User: What surface does this minibinder cover on its target, a universal stress protein from Hyphomicrobiales?

The target sequence is MQILAATDFSTRSYRALRRAGLLARACGAELSLVHVVDDDQPPDLVAIETREAERILAEQIAAMAELQSLRSRPMVIVGDPFDGILRTATAVQADLIVRGRTANSFCRMSSSGRQSSA

The starting binder is MKHFLIIEVGDIKIIIPDADKVAKFLKKYKDGKIYPEPYEISDDDIIEYRLRISEEDYDELIKLIKKIKEEK

Structure prediction before any mutation:
Amino acid sequence: MQILAATDFSTRSYRALRRAGLLARACGAELSLVHVVDDDQPPDLVAIETREAERILAEQIAAMAELQSLRSRPMVIVGDPFDGILRTATAVQADLIVRGRTANSFCRMSSSGRQSSA
Amino acid sequence: MKHFLIIEVGDIKIIIPDADKVAKFLKKYKDGKIYPEPYEISDDDIIEYRLRISEEDYDELIKLIKKIKEEK
């Protein structure tokens, strides 16, 4: 079983990563962690955010007691956040995706057809 | 057409992607002890089933996920 946990580095997402770690232990599942750097930005900013996201994700994994008994796989990808999470879930054959509860600003999986452009 | 089952519990969402995994989960869910019915919201491109459970029922959700894992 493969669990994918998505984070935007918010406090809510941090708690969701902890719960994803606990769930993976409880189910005997493998855990992948993804952050998507939004590519709707200047390329220099995308590059900076990617380097910082790799560092931050590694630090969060090292700091979480809930992840210490797991072989977790950090991933930072560049793309549209919603599509990036789904493509990553397909690539790792995720059975479950775990994330923090978010406002309805951009997540299609949380509101019916109310994304701005689609 | 994309199918999702979105399970809300506490401050997280657990999302089951793709139609085959959603169908497998929903079949086992009805056989389990978690009793609120998932409800459907559909759009042109997406069908979402939504389920909100209490923290008290979270252990039953974990047992259900384990059953689904063992049947793969």
């Amino acid at each position: 079983m493969q669990i994918l946990a998505a984070t935007d580095f918010s406090t809510r997402s941090y708690r969701a990563l902890r719960r994803a770690g606990l769930l993976a232990r409880a189910c005997g599942a493998e855990l992948s962690l993804v952050h998507v750097v939004d590519d709707d930005q200047p390329p220099d900013l995308v590059a900076i955010e990617t380097r910082e996201a790799e560092r931050i994700l590694a630090e969060q994994i090292a700091a979480m007691a809930e992840l210490q008994s797991l072989r977790s796989r950090p991933m930072v990808i560049v793309g549209d956040p919603f599509d990036g999470i789904l493509r990553t879930a397909t690539a790792v054959q995720a059975d479950l995706i775990v994330r923090g509860r978010t406002a309805n600003s951009f997540c299609r999986m949380s509101s019916s057809g109310r994304q701005s452009s689609a | 057409m994309k199918h999702f089952l979105i399970i809300e519990v506490g401050d997280i969402k657990i999302i089951i992607p793709d139609a085959d995994k959603v169908a497998k989960f929903l079949k086992k869910y009805k056989d389990g002890k978690i009793y609120p019915e998932p409800y459907e919201i559909s759009d042109d491109d997406i069908i979402e089933y939504r389920l909100r459970i209490s923290e008290e029922d979270y252990d039953e959700l974990i047992k259900l996920i384990k059953k689904i894992k063992e049947e793969k």

Model: It covers an exposed strand edge, target Leu96 to Gly100, and the neighboring helix carrying Arg19, Leu23 and Cys27. The binder's second strand pairs with that edge, while its second helix lies near the end of the target helix. All structures and effects described here are computed rather than measured.

User: The starting design is the current lead. Binder Lys13 pairs its backbone with target Arg99 and rests against Arg101. If K13E were made, would predicted binding suffer?

Model: No, it is predicted to hold steady. Glu13 keeps both contacts and adds a salt bridge to Arg99, but binder Lys69 loses its hydrogen bonds to the target, which may offset that. The lead is unchanged.

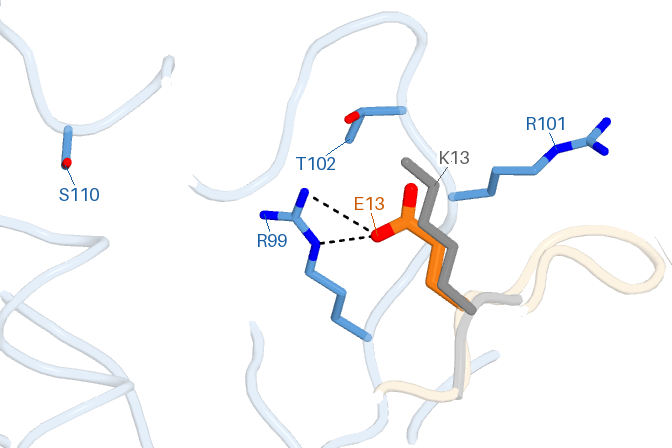
K13E beside target Arg99 and Arg101, with the old side chain gray, the new one orange and target residues blue. Throughout, dashed lines are the polar contacts of just the one model drawn; the text counts only contacts that most of the models share.

User: Binder Ser42, in a loop, has no lasting target contact. Does S42A weaken modelled binding?

Model: No, predicted binding looks unaffected. Alanine makes no contact either, so the hydroxyl seems dispensable. The mutation is not kept.

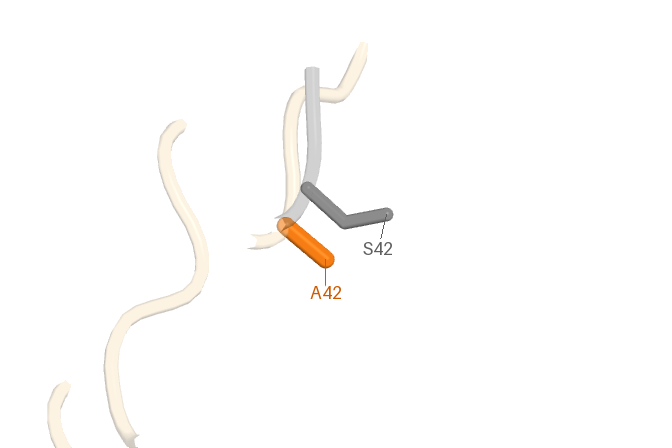
S42A, with no target residue near enough to draw.

User: Binder Ile15 pairs with target Ile97 and touches Arg99 and Met109. Binder Lys66 hydrogen-bonds to target Ala26, and Lys69 to Cys27 and Gly28. Do I15L, K66A and K69E together weaken or strengthen the computed grip?

Model: They weaken it greatly in the prediction. The binder shifts, both lysines' hydrogen bonds vanish, and Leu15 touches only Ile97. Glu69 sits near target Asp95, where like charges may repel, though no single mutation can be blamed.

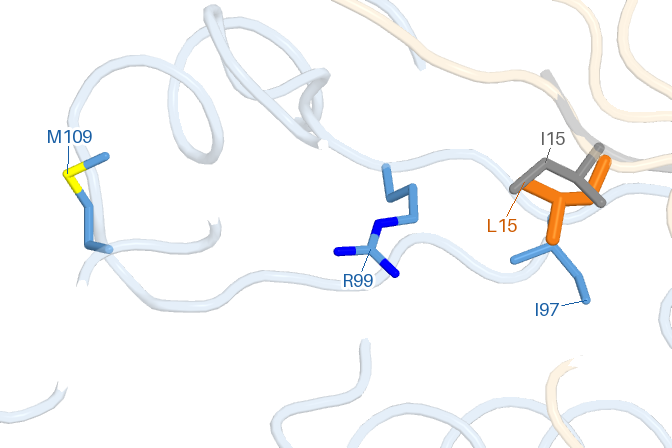
I15L with target Ile97, Arg99 and Met109.

User: Binder Phe4 lies against target Leu86 and Met109. Is the F4I candidate expected to bind less well than the current lead?

Model: Yes, weaker binding is predicted. Ile4 makes no lasting contact, probably because it lacks the ring's reach toward this hydrophobic patch.

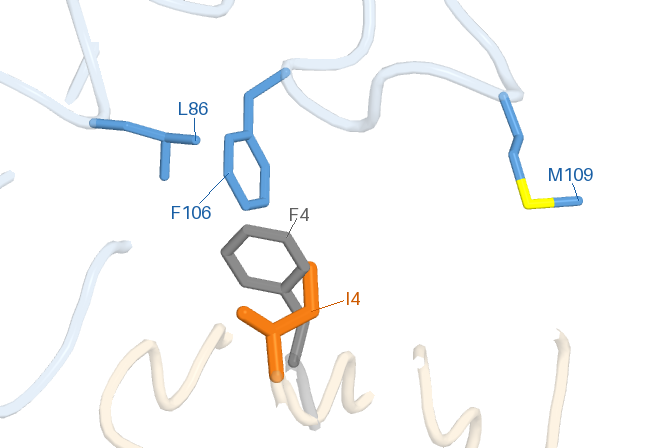
F4I with target Leu86, Phe106 and Met109.

User: Binder Ile15 sits by target Arg99 and Met109, Ile16 touches target Leu96, and Lys72 forms a salt bridge with target Asp95. If I15Y, I16L and K72N were made, would predicted binding suffer?

Model: Yes, badly, according to the model. Tyr15 touches target Ile97, Arg99 and Phe106, and Leu16 still meets Leu96. Asn72 loses the bridge, although binder Lys69 takes it over. These contacts do not readily explain so large a drop.

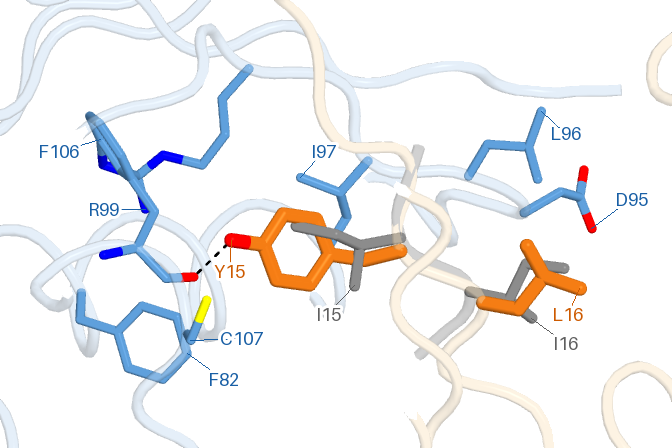
I15Y and I16L with target Leu96, Ile97, Arg99 and Phe106.

User: Binder Phe4 covers target Leu86 and Met109, Ile12 touches target Ala16 and Arg19, and Glu55 bridges to that arginine. Does combining F4I, I12E and E55K weaken modelled binding?

Model: Yes, predicted binding falls sharply, and the binder cannot be placed reliably. F4I is costly alone, and Lys55 might repel Arg19, but the contribution of I12E is unknown.

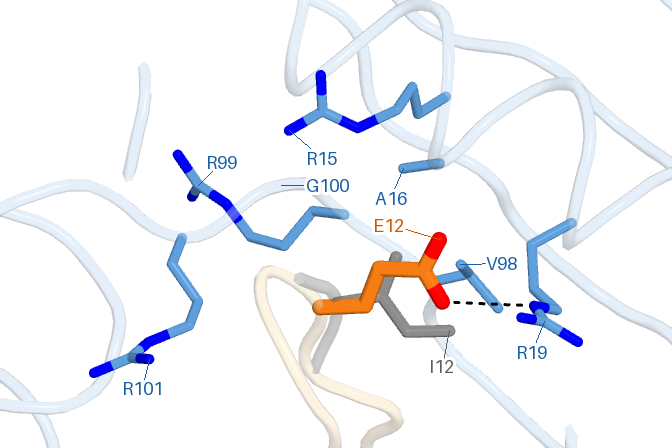
I12E with target Arg15, Ala16 and Arg19.

User: Binder Tyr39, on the third strand, has no lasting target contact. Does Y39E weaken or strengthen the computed grip?

Model: It strengthens the predicted grip, and this candidate becomes the current lead. Glu39 makes no contact either, while small changes appear elsewhere, such as binder Tyr58 meeting target Arg19. Added negative charge may suit this arginine-rich target, but the contacts offer no clear explanation.

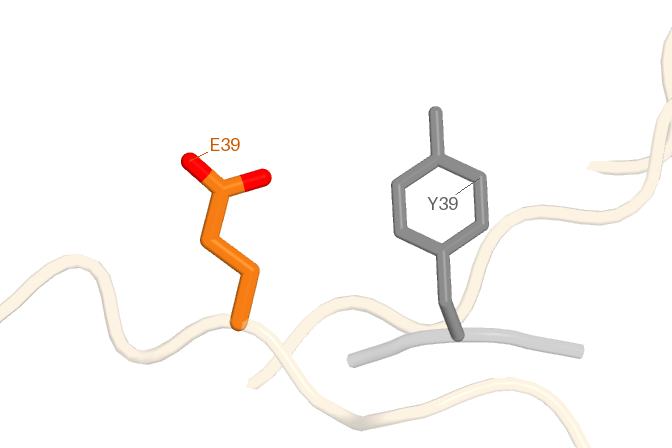
Y39E, with the old binder laid onto the new pose and no target residue near enough to draw.

User: Binder Ile12 rests on target Ala16 and Arg19. Is the I12D candidate expected to bind less well?

Model: No, better binding is predicted. Asp12 keeps both contacts and adds a salt bridge to Arg19, so a short acid seems to suit this basic spot better than a hydrocarbon. The lead now carries Y39E and I12D.

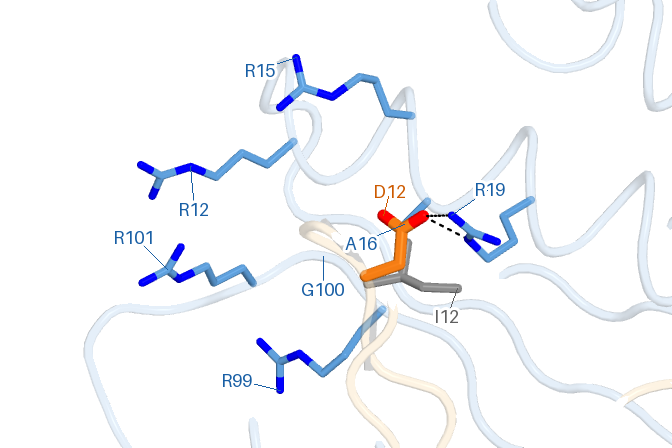
I12D with target Arg15, Ala16 and Arg19.

User: Binder Val9 touches target Arg19, Lys13 now only pairs its backbone with target Arg99, and Glu40 has no lasting contact. If V9L, K13E and E40Y were made, would predicted binding suffer?

Model: No, it is predicted to improve, and all three join the lead. Leu9 stays on Arg19, Glu13 bridges to Arg99 and touches Arg101, and Tyr40 stays clear of the target. Binder Glu8 also gains a bridge to Arg101. Charge pairing may help, but K13E alone was neutral in the starting design, so the credit belongs to the set.

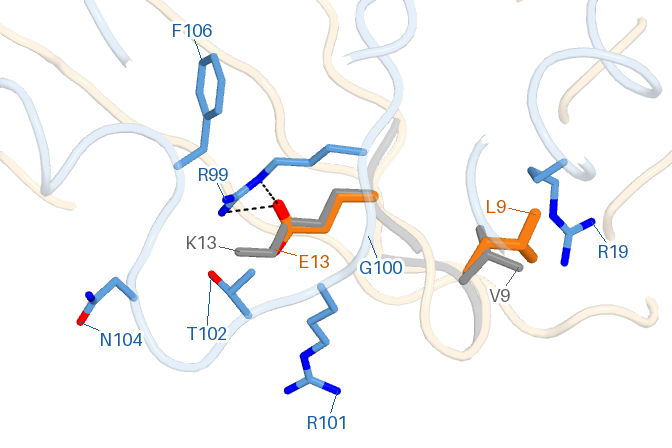
K13E and V9L with target Arg19, Arg99 and Arg101.

User: Binder Ile14 nestles against target Leu23 and Leu96. Does I14W weaken modelled binding?

Model: Yes, by a wide margin in the prediction. Trp14 touches both leucines and target Val98 too, but binder Glu13 packs less closely against Arg99, and binder Ile46 leaves target Phe82. The large ring probably crowds the space between strand and helix.

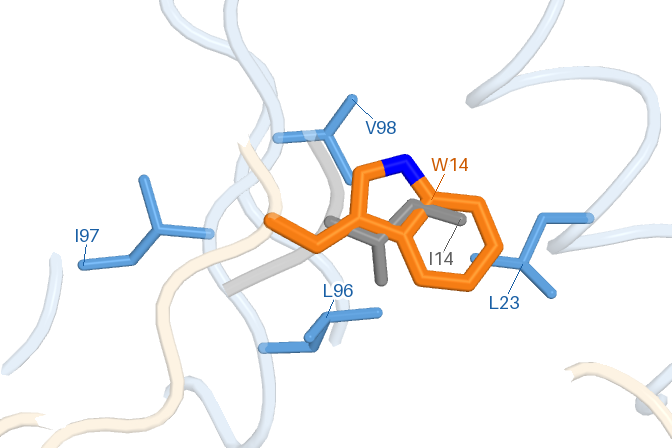
I14W with target Leu23, Leu96 and Val98.

User: Binder Gly10 grazes target Arg101, Ile65 touches target Met1 and Leu96, and Lys69 touches Met1 and bridges to Asp95. Do G10Y, I65F and K69L weaken or strengthen the computed grip?

Model: The modelled grip is far weaker. Tyr10 makes a backbone hydrogen bond to Arg101, Phe65 lies on target Leu23 and Leu96, and Leu69 on Met1 and Leu96. The Asp95 bridge is gone, and binder Ile14 loses Leu23. Lost charge pairing, crowding or a loop deprived of its glycine could each contribute.

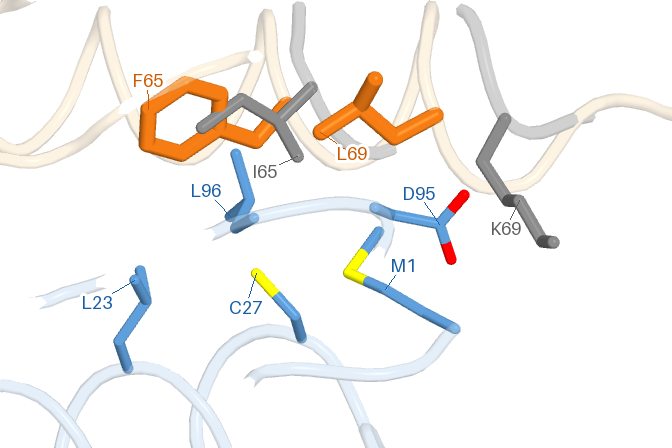
I65F and K69L with target Met1, Leu23, Asp95 and Leu96.

User: Binder Ser42 still has no lasting contact. Is the S42L candidate expected to bind less well than the current lead?

Model: Yes, much weaker binding is predicted. Leu42 reaches target Cys107 and Arg108, while binder Phe4 loses Cys107. Since alanine was tolerated earlier, the likely trouble is bulk disturbing this stretch of the target.

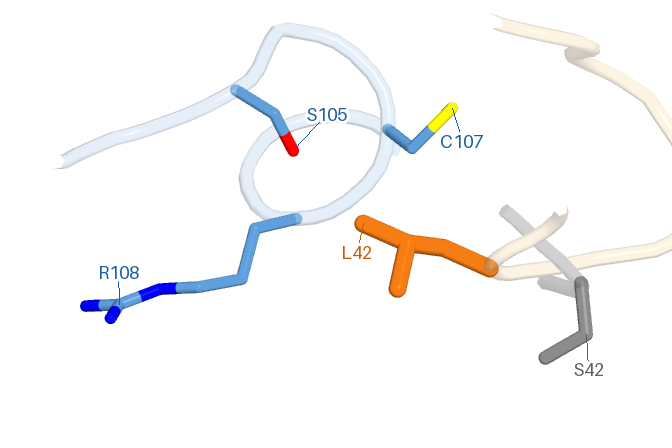
S42L with target Ser105, Cys107 and Arg108.

User: Binder Ile14 sits on target Leu23 and Leu96, Ile16 brushes target Asp95 and Leu96, and Tyr58 brushes target Arg19, Leu22 and Leu23. If I14L, I16V and Y58L were made, would predicted binding suffer?

Model: Yes, a severe loss is predicted. Leu14 trades Leu96 for target Val98, while Val16 and Leu58 only skim the surface. Binder Phe4 and Glu48 also lose contacts with target Cys107. This candidate alone cannot show which mutation matters.

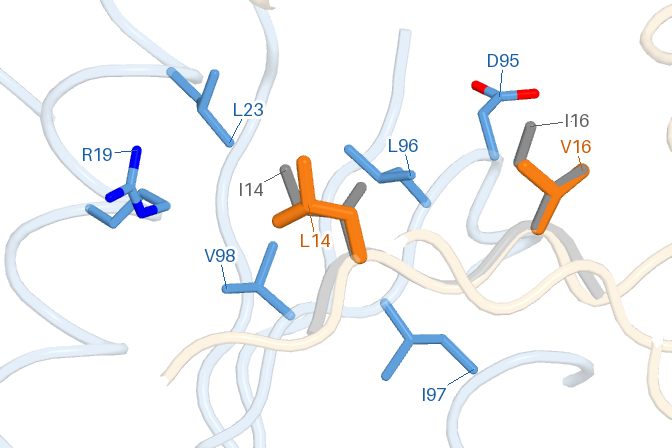
I14L and I16V with target Leu23, Asp95, Leu96 and Val98.

User: Binder His3 has no lasting contact, Arg50 grazes target Ser105 and Phe106, and Ile62 covers target Leu23, Ala26 and Cys27. Does combining H3N, R50H and I62M weaken modelled binding?

Model: Yes, predicted binding is weaker. Asn3 and His50 make no lasting contact, and Met62 keeps only Leu23. Thinner coverage of the target helix is a plausible cause, though it is not isolated.

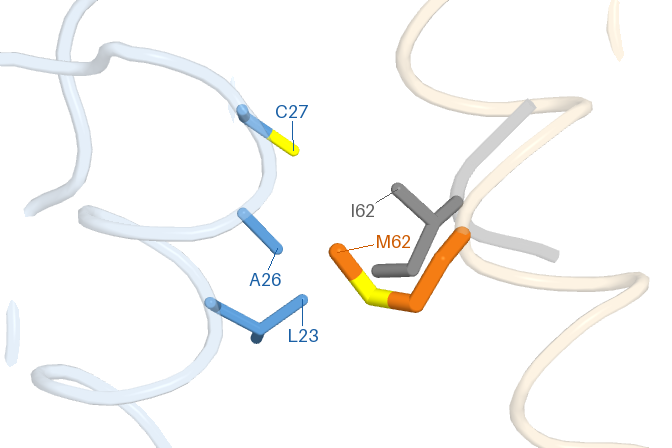
I62M with target Leu23, Ala26 and Cys27.

User: Binder Ile14 touches both target leucines, Glu48 hydrogen-bonds to target Ser105 and the Cys107 backbone, and Arg50 is marginal. Do I14V, E48D and R50M weaken or strengthen the computed grip?

Model: They are predicted to weaken it drastically. Val14 keeps Leu96 but loses Leu23, Asp48 loses its contacts, and Met50 settles on Cys107. The side chains at 14 and 48 are each one carbon smaller, so lost reach may be responsible.

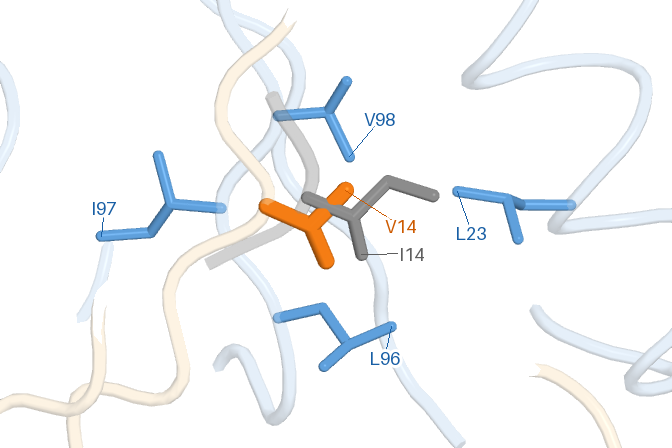
I14V with target Leu23, Leu96 and Val98.

User: Binder Glu13 bridges to target Arg99, Ile46 touches target Phe82 and Cys107, and Tyr58 skims the target helix. Is a candidate with E13S, I46L and Y58E expected to bind less well?

Model: Yes, far weaker binding is predicted. Ser13 retains only its backbone pairing, and Leu46 loses both contacts. Glu58 gains a salt bridge to target Arg19, which apparently cannot make up for the combined losses.

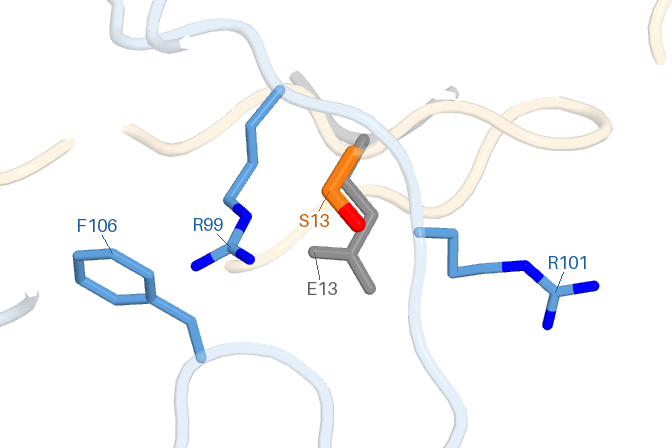
E13S with target Arg99, Arg101 and Phe106.

User: Binder Ile14 lies on target Leu23 and Leu96. If I14L alone were made, would predicted binding suffer?

Model: No, it is expected to hold steady. Leu14 touches both leucines, suggesting that an aliphatic side chain of this size fits with either branching. The lead keeps isoleucine.

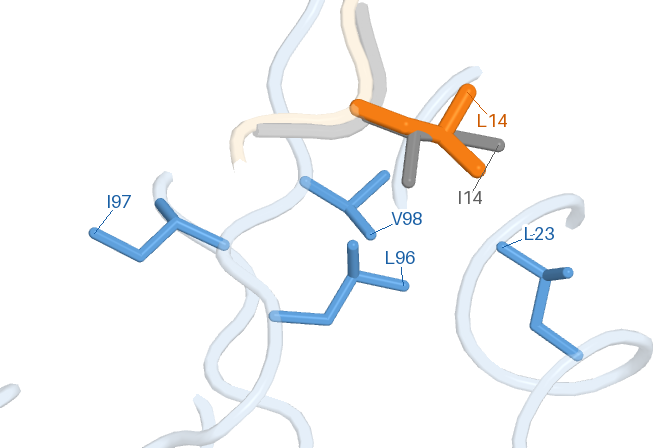
I14L with target Leu23, Leu96 and Val98.

User: Binder Tyr58 only lightly touches target Arg19, Leu22 and Leu23. Does Y58L alone weaken modelled binding?

Model: Yes, the predicted loss is large. Leu58 settles on Leu23, while binder Ile14 loses that contact and binder Pro17 leaves target Ile97. The tyrosine may help hold the binder's helix and strand in position. This mutation could also account for the drop seen when it accompanied I14L and I16V.

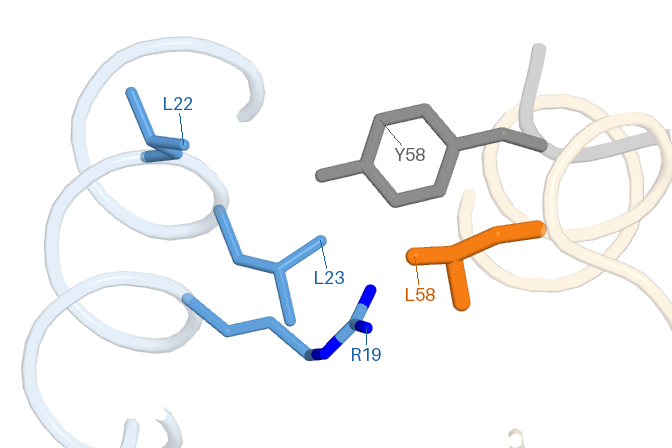
Y58L with target Arg19, Leu22 and Leu23.

User: Which design is best overall?

Model: The lead carrying V9L, I12D, K13E, Y39E and E40Y. Its predicted binding is far better than the starting design's, and its interface is modelled with confidence.

Its sequence is MKHFLIIELGDDEIIIPDADKVAKFLKKYKDGKIYPEPEYISDDDIIEYRLRISEEDYDELIKLIKKIKEEK

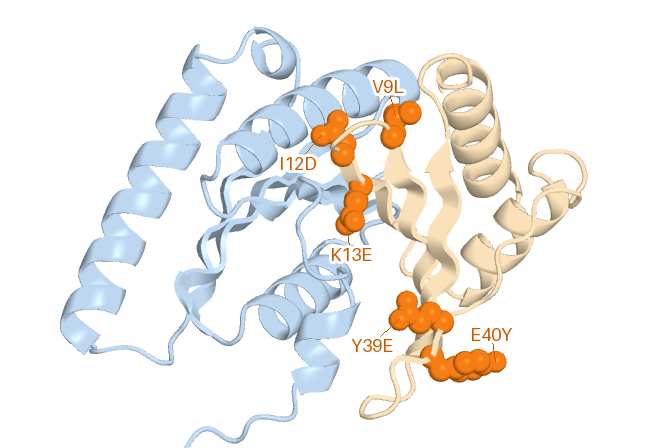
The final complex, with the target pale blue, the binder pale orange and side chains that differ from the start as orange spheres.

User: What does this target want from a binder?

Model: The predictions favor backbone pairing from binder positions 11, 13 and 15 to target Arg101, Arg99 and Ile97, with acids facing the arginines. Binder Asp12 and Glu55 meet target Arg19, Glu13 meets Arg99, and Glu8 meets Arg101. Of these, only Asp12 shows a gain on its own. Glutamate at binder position 39 is also favored, without any direct contact.

The hydrophobic positions appear to need the right size: phenylalanine at binder position 4 for target Leu86 and Phe106, isoleucine or leucine at 14 for target Leu23 and Leu96, and tyrosine at 58 beside the target helix. Binder Ile15, Ile46, Glu48, Ile62, Ile65, Lys66 and Lys69 also look worth keeping, though they change only in combinations.

The predictions argue against tryptophan at binder position 14, leucine at 42, and replacing the rings at 4 and 58 with smaller aliphatic side chains. An added contact is no guarantee of better predicted binding when it comes at the expense of existing ones.